# Antibody substitutions at the surface of a bacterial peptide carrier protein

The target, a bacterial peptide carrier protein: MDNVAQQPAEDLRRWLIDRVAGYVERPADGIDPSVPLGEYGLDSVLALAMASEIEDHLAISIDPAVLWDHPTIDALTTFLTTA

The starting antibody Fv, VH and VL: VH: QVQLVQSGAEVKKPGSSVKVSCKASGGTFSNPILSWVRQAPGQGLEWMGRIVLVVDIANYAQKFQGRVTITADESTSTAYMELSSLRSEDTAVYYCASRIEDDDDPYVWSYIWGQGTMVTVSS VL: DIQMTQSPSSLSASVGDRVTITCRASQGISNVLAWYQQKPGKAPKLLIYDASSLHTGVPSRFSGSGSGTDFTFTISSLQPEDIATYYCQQKKDSPRTFGGGTKVEIK

Here is the predicted structure of the unmutated complex.
Amino acid sequence: MDNVAQQPAEDLRRWLIDRVAGYVERPADGIDPSVPLGEYGLDSVLALAMASEIEDHLAISIDPAVLWDHPTIDALTTFLTTA
Amino acid sequence: QVQLVQSGAEVKKPGSSVKVSCKASGGTFSNPILSWVRQAPGQGLEWMGRIVLVVDIANYAQKFQGRVTITADESTSTAYMELSSLRSEDTAVYYCASRIEDDDDPYVWSYIWGQGTMVTVSS
Amino acid sequence: DIQMTQSPSSLSASVGDRVTITCRASQGISNVLAWYQQKPGKAPKLLIYDASSLHTGVPSRFSGSGSGTDFTFTISSLQPEDIATYYCQQKKDSPRTFGGGTKVEIK
């Protein structure tokens, strides 16, 4: 995985929460970053869209499988912010 | 305030197509998805499909697969639903719907619907 | 596809009555369920999301509960302005299907 554009973990977690809220159509404060995203109704097409946004936001390439391997915002944040 | 403003009512003959527009007025599409729902007279709500704007991919209910095309033009903040091979049972009000939030405050949000577009299919 | 079975299809009640509407999903949808109110000639309006969370500006007499497959929507004290048709919708899977609706009238 390319970790070209590092972001502070707190900023990335907040950004991920905001994007997920849009995909699952609820307020950002209704998203628990420790809950698996599939529980909120994030389906495979939405996960693909989210992976695409992450690539653009961080200027990196990621395998779409990353969202399966790290299915919570917390796990995903940790993965994306560590080498 | 952002509103979803839909194109006007249409009367169509069987076998033709209709294309309904849905414009975000007073802003831009802030949400990554937008959905289309229809309602035949005296009947319930029926989910038709959605578009995921980021990847420009639409998903459709099986009933409409092959007859419906949902697209969007982000430069004009307008989504479209086109339904082909129209039949009398396609007579319905067609709605677009999406989540809208304030650009500066994620706690200020609504789930809003367009005003609806009546499509009548008759000879 | 996940089917949503909504009951009853219609009901008639007096002002002040407690009104209860149910939805059953054909498979588990966790809490990813919304309730809408639709008045004649108008677009639907979101009342409740995530099965039990009240959307901003919605009166507290409206409530929802449930998770998994069985969900309940309640109006604690029916008011004249609550005459409408109510719909549930699951948003867990595509297609994001609606219940058949419940028409609520005043006796």
């Amino acid at each position: 995985m390319d970790n070209v554009a590092q972001q502070p973990a707190e900023d990335l977690r907040r950004w991920l929460i905001d994007r997920v809220a849009g995909y699952v159509e609820r307020p950002a404060d209704g998203i628990d970053p420790s809950v698996p995203l599939g529980e909120y109704g994030l389906d495979s097409v939405l996960a693909l869209a989210m992976a695409s946004e992450i690539e653009d936001h961080l200027a990196i390439s990621i395998d779409p499988a990353v969202l399966w391997d790290h299915p919570t915002i917390d796990a995903l944040t940790t993965f994306l912010t560590t080498a | 305030q952002v509103q979803l403003v839909q194109s006007g009512a249409e009367v169509k003959k069987p076998g033709s197509s209709v294309k309904v527009s849905c414009k975000a007025s007073g802003g831009t599409f802030s949400n990554p998805i937008l959905s289309w729902v229809r309602q035949a007279p005296g009947q319930g709500l029926e989910w038709m499909g959605r578009i995921v704007l980021v990847v420009d991919i639409a998903n459709y209910a099986q009933k409409f697969q092959g007859r419906v095309t949902i697209t969007a033009d982000e430069s004009t903040s307008t989504a479209y639903m086109e339904l082909s091979s129209l039949r009398s049972e396609d007579t319905a009000v067609y709605y677009c719907a999406s989540r809208i939030e304030d650009d500066d405050d994620p706690y200020v949000w609504s789930y809003i619907w367009g005003q609806g577009t009546m499509v009548t299919v008759s000879s | 596809d996940i089917q949503m079975t909504q009951s009853p299809s219609s009901l008639s009640a007096s002002v002040g009555d407690r009104v209860t509407i149910t939805c059953r999903a054909s498979q588990g949808i966790s809490n990813v369920l919304a309730w809408y109110q639709q008045k004649p000639g108008k677009a639907p309006k979101l009342l409740i999301y995530d099965a039990s969370s009240l959307h901003t500006g919605v009166p507290s007499r409206f409530s929802g509960s449930g998770s998994g497959t069985d969900f309940t929507f309640t109006i604690s004290s029916l008011q004249p302005e609550d005459i409408a048709t109510y719909y549930c919708q699951q948003k867990k899977d595509s297609p994001r299907t609606f219940g058949g609706g419940t028409k609520v009238e005043i006796k």

The site consists of a helix ending around G22 and Y23, the loop that follows through E25, R26 and P27, and a neighboring stretch that runs from E39 past D43 into a helix bearing V45, L46, A49 and E53. Target residues carry no prefix. Antibody residues are marked H: or L: and numbered sequentially along each chain.

At the start, CDR-H1 lies over G22 and Y23, CDR-H2 covers the V45 helix, and CDR-H3 follows the E25 loop. The light chain meets that loop too, along with E39 and Y40. Salt bridges join H:R50 to D43, L:D50 to R26, L:K91 to E25, and L:R96 to both E25 and D43.

Every structure and every effect on binding here is a computational prediction, with nothing measured. Each variant is built on the best design so far, the incumbent, and compared with it.

## H:V54T and H:Y111F

After H:V54T and H:Y111F, the binder is predicted to bind tighter. In CDR-H2, H:V54 rests against E53. Threonine keeps the branched shape but has a hydroxyl, and it forms a hydrogen bond with Y23. In CDR-H3, H:Y111 lies against E25, which the phenylalanine only grazes. H:N31 also loses its packing against G22.

The new hydrogen bond is an attractive explanation, but the substitutions arrive together and neither can claim the gain alone. Both are carried forward.

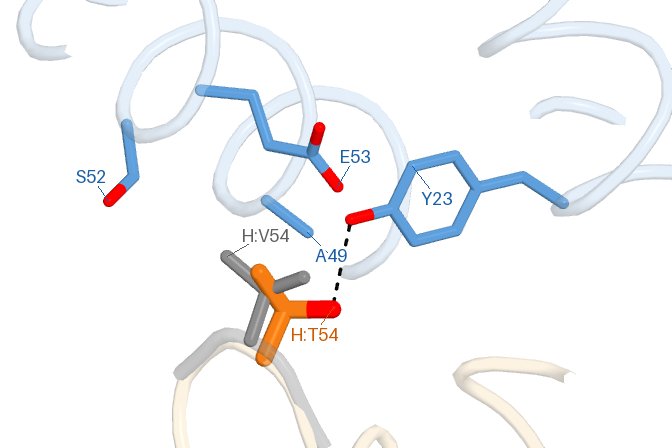
H:V54T beside Y23, A49, S52 and E53, with the old side chain in gray, the new one in orange and target residues in blue. These views use one predicted model apiece and draw its polar contacts as dashes; only those that persist from model to model count as bonds in the text.

## H:N31H

When H:N31H is introduced into the incumbent, predicted binding declines. The asparagine in CDR-H1 hydrogen-bonds to the backbone of G22. Histidine keeps that bond and adds packing against the glycine, while H:R99 loses touch with E25. The larger ring may disturb the neighboring fit, although the local contacts hardly explain a loss. H:N31 stays.

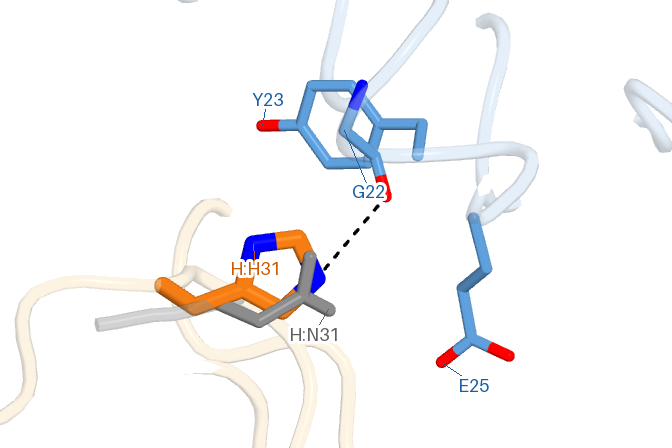
H:N31H with G22, Y23 and E25 of the target.

## H:R99F

The H:R99F variant shows improved binding in the prediction. In the incumbent, this CDR-H3 arginine lies against E25 without forming a salt bridge. Phenylalanine covers both E25 and R26, and H:N31 regains its packing against G22.

Charged residues have nonpolar stems, and a flat ring can lie well across them. Removing a positive charge close to R26 may help too. H:F99 joins the incumbent.

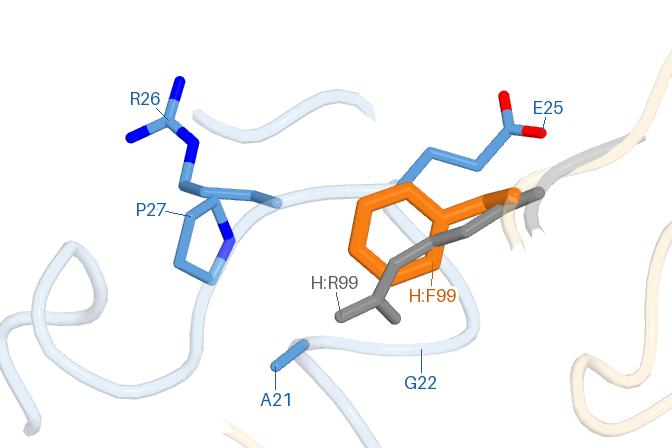
H:R99F with A21, G22, E25, R26 and P27.

## H:Y107S

With H:Y107S, the binder is expected to bind just as before. The CDR-H3 tyrosine leans on D29, whereas the short serine makes no lasting contact with the target. Elsewhere, H:I33 picks up E25. Since the ring can go without apparent cost, its contact with D29 is probably worth little. A tie does not displace the incumbent, so tyrosine stays.

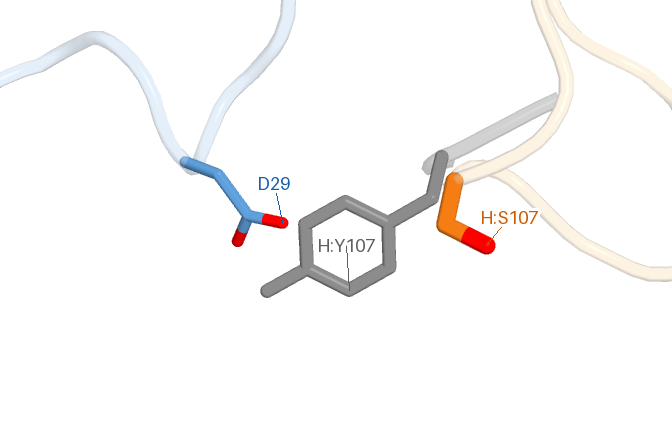
H:Y107S and the target's D29.

## H:I57Y

After H:I57Y, the binder is predicted to bind as before. Isoleucine and tyrosine both rest on V45 from this CDR-H2 position, and the larger residue finds no additional partner. Either nonpolar surface seems adequate to cover the valine. H:I57 is retained.

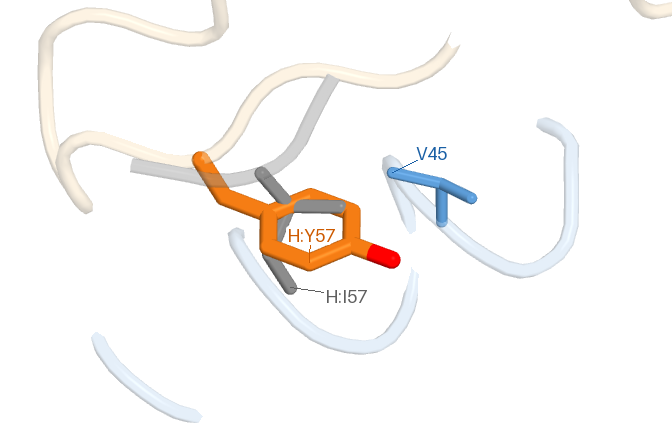
H:I57Y next to V45.

## H:T54H and L:V32M

Introducing H:T54H and L:V32M lowers predicted binding. In the incumbent, H:T54 hydrogen-bonds to Y23 and touches E53. Histidine keeps E53 but leaves Y23, contacting and hydrogen-bonding to S52 instead. In CDR-L1, L:V32 sits against Y40, and methionine extends that contact to E39. Meanwhile L:K91 loses its salt bridge to E25 and L:K92 comes away from E39.

Both new side chains are larger and may gain their contacts at the expense of existing ones. The loss cannot be assigned to either, and both are dropped.

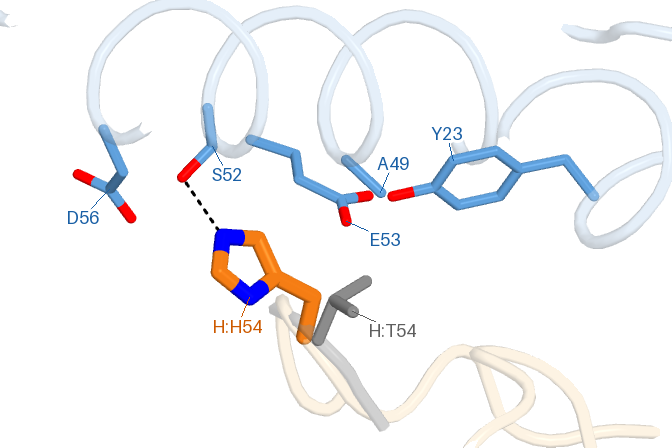
H:T54H with Y23, A49, S52, E53 and D56.

## H:Y107L

The H:Y107L variant shows unchanged binding in the model. Leucine restores some of the nonpolar bulk that serine lacks, yet it too fails to hold the tyrosine's contact with D29. An aspartate offers little to an aliphatic side chain, and the incumbent stands.

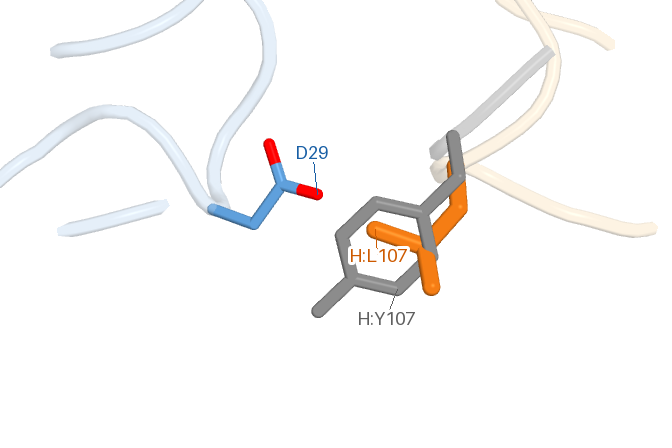
H:Y107L and the target's D29.

## H:Y107F

With H:Y107F, the binder is expected to bind much as it did. Removing only the hydroxyl is enough to lose steady contact with D29, and H:I33 again gains E25. The tyrosine apparently reaches the target with its tip, to little benefit. The substitution is not kept.

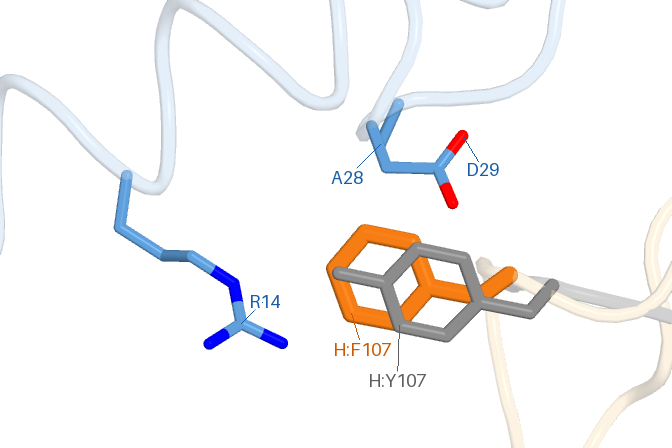
H:Y107F with R14, A28 and D29.

## H:V55T and L:N31S

After H:V55T and L:N31S, computed binding stays level. Threonine sits against A49 just as the similarly shaped valine does. In CDR-L1, L:N31 hydrogen-bonds to R26 in the incumbent, and the shorter serine lets go of the target.

The surrounding contacts shuffle. H:V52 moves from L46 to A49, H:T54 leaves E53, H:I57 leaves V45, and H:I33 gains E25. The interface seems to absorb these shifts, though opposing effects of the two substitutions could also cancel. Neither is carried forward.

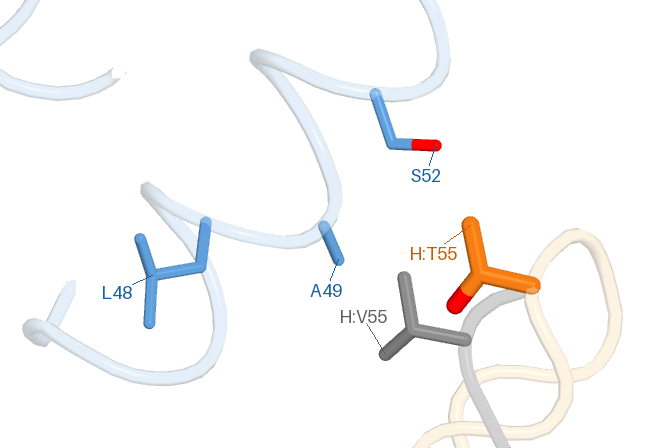
H:V55T beside L48, A49 and S52.

## H:N59Y

When H:N59Y enters the incumbent, predicted binding falls steeply. The asparagine, at the end of CDR-H2, lies against V45 in the incumbent. Tyrosine, for all its size, has no stable contact with the target. One lost contact seems too little to explain so large a drop. The ring may be hard to accommodate here, but that is an inference. H:N59 stays.

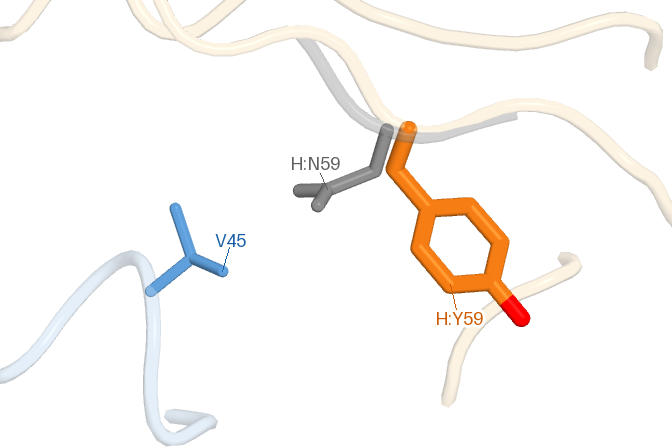
H:N59Y next to V45.

## L:N31L

The L:N31L variant shows no real change in predicted binding. Leucine is close to asparagine in size but cannot hydrogen-bond to R26, and it makes no sustained contact in its place. H:I33 again touches E25. With no second substitution to confuse matters, this suggests that the bond from L:N31 to R26 is dispensable. The incumbent is unchanged.

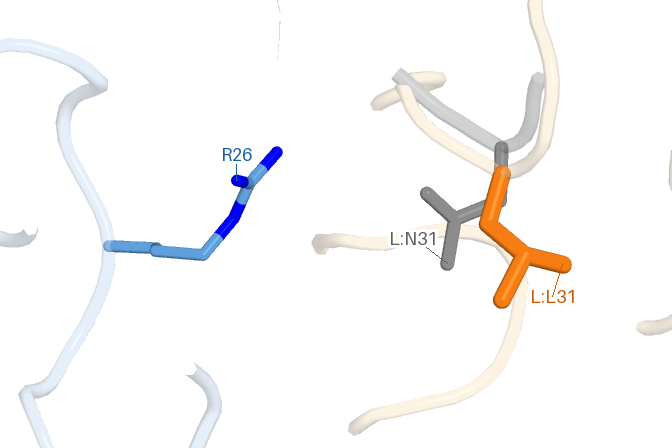
L:N31L and the target's R26.

## H:N59G

With H:N59G, the binder is expected to bind less avidly, though the predicted loss is smaller than with tyrosine. Glycine has no side chain to meet V45 and may also loosen the backbone. A much larger and a much smaller residue both give up that contact and both fare worse, which suggests that the modest size of asparagine suits this spot. It is retained.

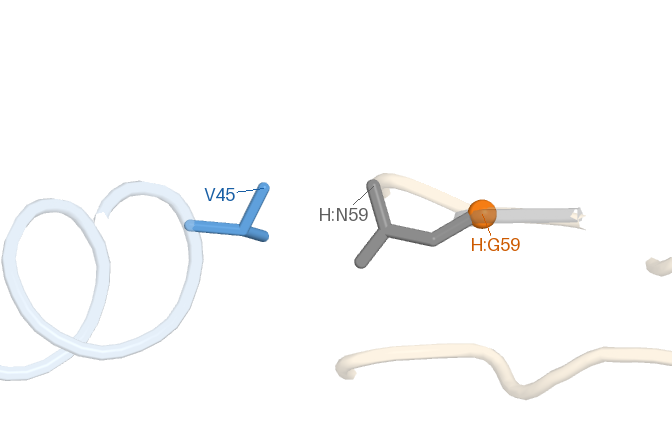
H:N59G next to V45.

## H:V55Y

After H:V55Y, the binder is predicted to bind about as well as before. Valine contacts A49, while tyrosine reaches farther along the helix to lie against S52 and E53 and hydrogen-bond to D56. H:V52 and H:I57 take up A49, and H:I33 gains E25. In exchange, H:V52 leaves L46, and H:T54 loses both E53 and its hydrogen bond to Y23.

The new interactions appear only to replace the old ones. The result also shows that the bond to Y23 can be traded away in the model. H:V55 stays.

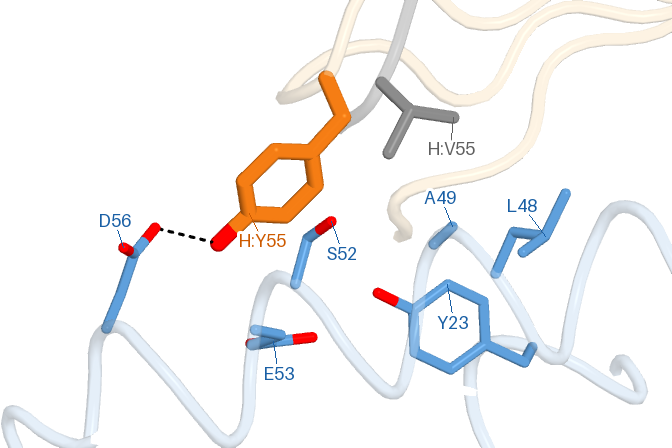
H:V55Y with Y23, L48, A49, S52, E53 and D56.

## H:Y107K

When H:Y107K is introduced, predicted binding holds steady. A lysine could in principle pair with D29, but it settles into no contact with the target, and the tyrosine's contact is simply lost. H:I33 gains E25 once more. A flexible charge at the rim of an interface can remain comfortably in water, which may be what happens here. Tyrosine is kept.

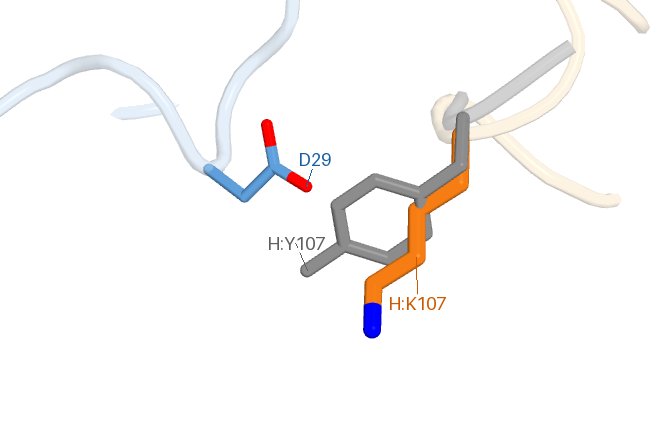
H:Y107K and the target's D29.

## H:W109I

The H:W109I variant shows reduced binding in the prediction. The CDR-H3 tryptophan lies against P27, a favorable pairing because a proline ring stacks well on an aromatic face. Isoleucine is also hydrophobic, but it is smaller and does not maintain contact with the target.

L:N31 loses its bond to R26 and H:I33 gains E25, but both changes also occur with L:N31L at no cost. The uncovered proline is therefore the likelier cause, and H:W109 stays.

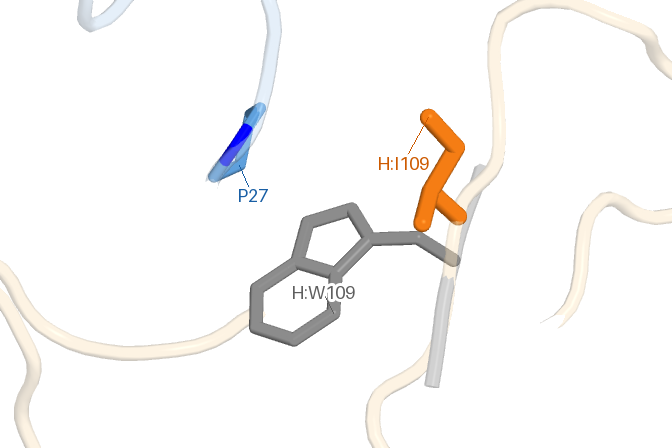
H:W109I beside P27.

## L:R96Y

With L:R96Y, the binder is expected to bind the target more avidly. In the incumbent, this CDR-L3 arginine forms a salt bridge with E25. Tyrosine gives that up and only brushes D43 and L46. The gains are in the heavy chain, where H:T54 meets A49, H:V55 meets L48, and H:I33 meets E25.

The tyrosine's own contacts do not account for the improvement. With L:K91 already serving E25 and H:R50 serving D43, the arginine may be a surplus charge that is costly to bury, and replacing it may let CDR-H2 seat better. L:Y96 joins the incumbent.

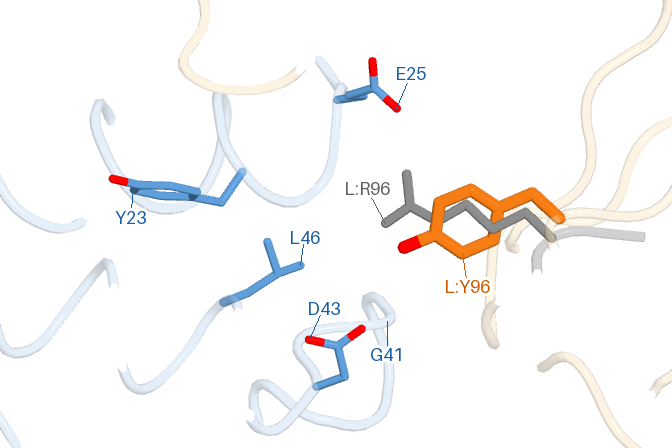
L:R96Y with Y23, E25, G41, D43 and L46.

## H:I33H

After H:I33H, the binder is predicted to bind more loosely. The CDR-H1 isoleucine fits against Y23 and E25. Histidine keeps both contacts and adds a hydrogen bond to the backbone of Y23, while H:N31 loses its packing against G22. The new bond may not repay the cost of taking a polar ring out of water, or the ring may nudge the loop out of place. H:I33 is retained.

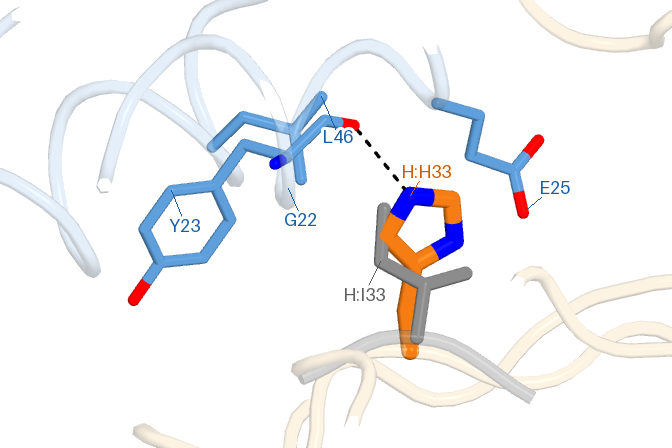
H:I33H with G22, Y23, E25 and L46.

## The design with H:V54T, H:R99F, H:Y111F and L:R96Y

The best design overall is the incumbent carrying these four substitutions. It is predicted to bind far better than the starting antibody, and its interface is modelled with confidence.

Its sequence: VH: QVQLVQSGAEVKKPGSSVKVSCKASGGTFSNPILSWVRQAPGQGLEWMGRIVLTVDIANYAQKFQGRVTITADESTSTAYMELSSLRSEDTAVYYCASFIEDDDDPYVWSFIWGQGTMVTVSS VL: DIQMTQSPSSLSASVGDRVTITCRASQGISNVLAWYQQKPGKAPKLLIYDASSLHTGVPSRFSGSGSGTDFTFTISSLQPEDIATYYCQQKKDSPYTFGGGTKVEIK

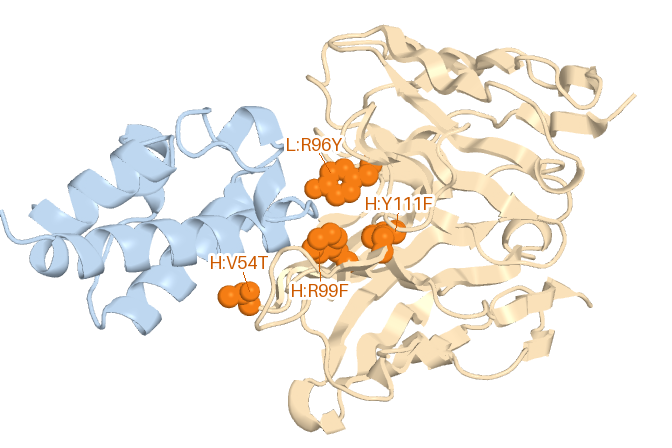
The final complex, with the target in pale blue, the binder in pale orange and the side chains that differ from the start as orange spheres.

## What this target wants from a binder

The predictions favor aromatic cover over the loop from E25 to P27. H:F99 spans that stretch in the final model, while H:W109 and L:Y49 meet the proline. Phenylalanine does better than arginine at H:99, and isoleucine cannot stand in for the tryptophan.

Around G22 and Y23, they favor compact side chains: asparagine at H:31 to bond with the backbone, and hydrophobic isoleucine at H:33. Histidine does worse at both. On the V45 helix, H:V52, H:V55 and H:I57 supply nonpolar cover, with some latitude at the latter two. H:N59 is best left alone, and tyrosine there is especially unfavorable. Threonine at H:54 links this helix to Y23, although its benefit is never separated from that of H:Y111F.

Charge is favored selectively. The final model retains the pairs of H:R50 with D43, L:D50 with R26 and L:K91 with E25, none tested by direct substitution, yet the predictions prefer tyrosine to arginine at L:96. They give no reason to add positive charge merely because the target is acidic, and little reason to pursue D29 from H:107 or R26 from L:31. Above all, they discourage extra bulk or an extra hydrogen bond that comes at the expense of the neighbors' fit.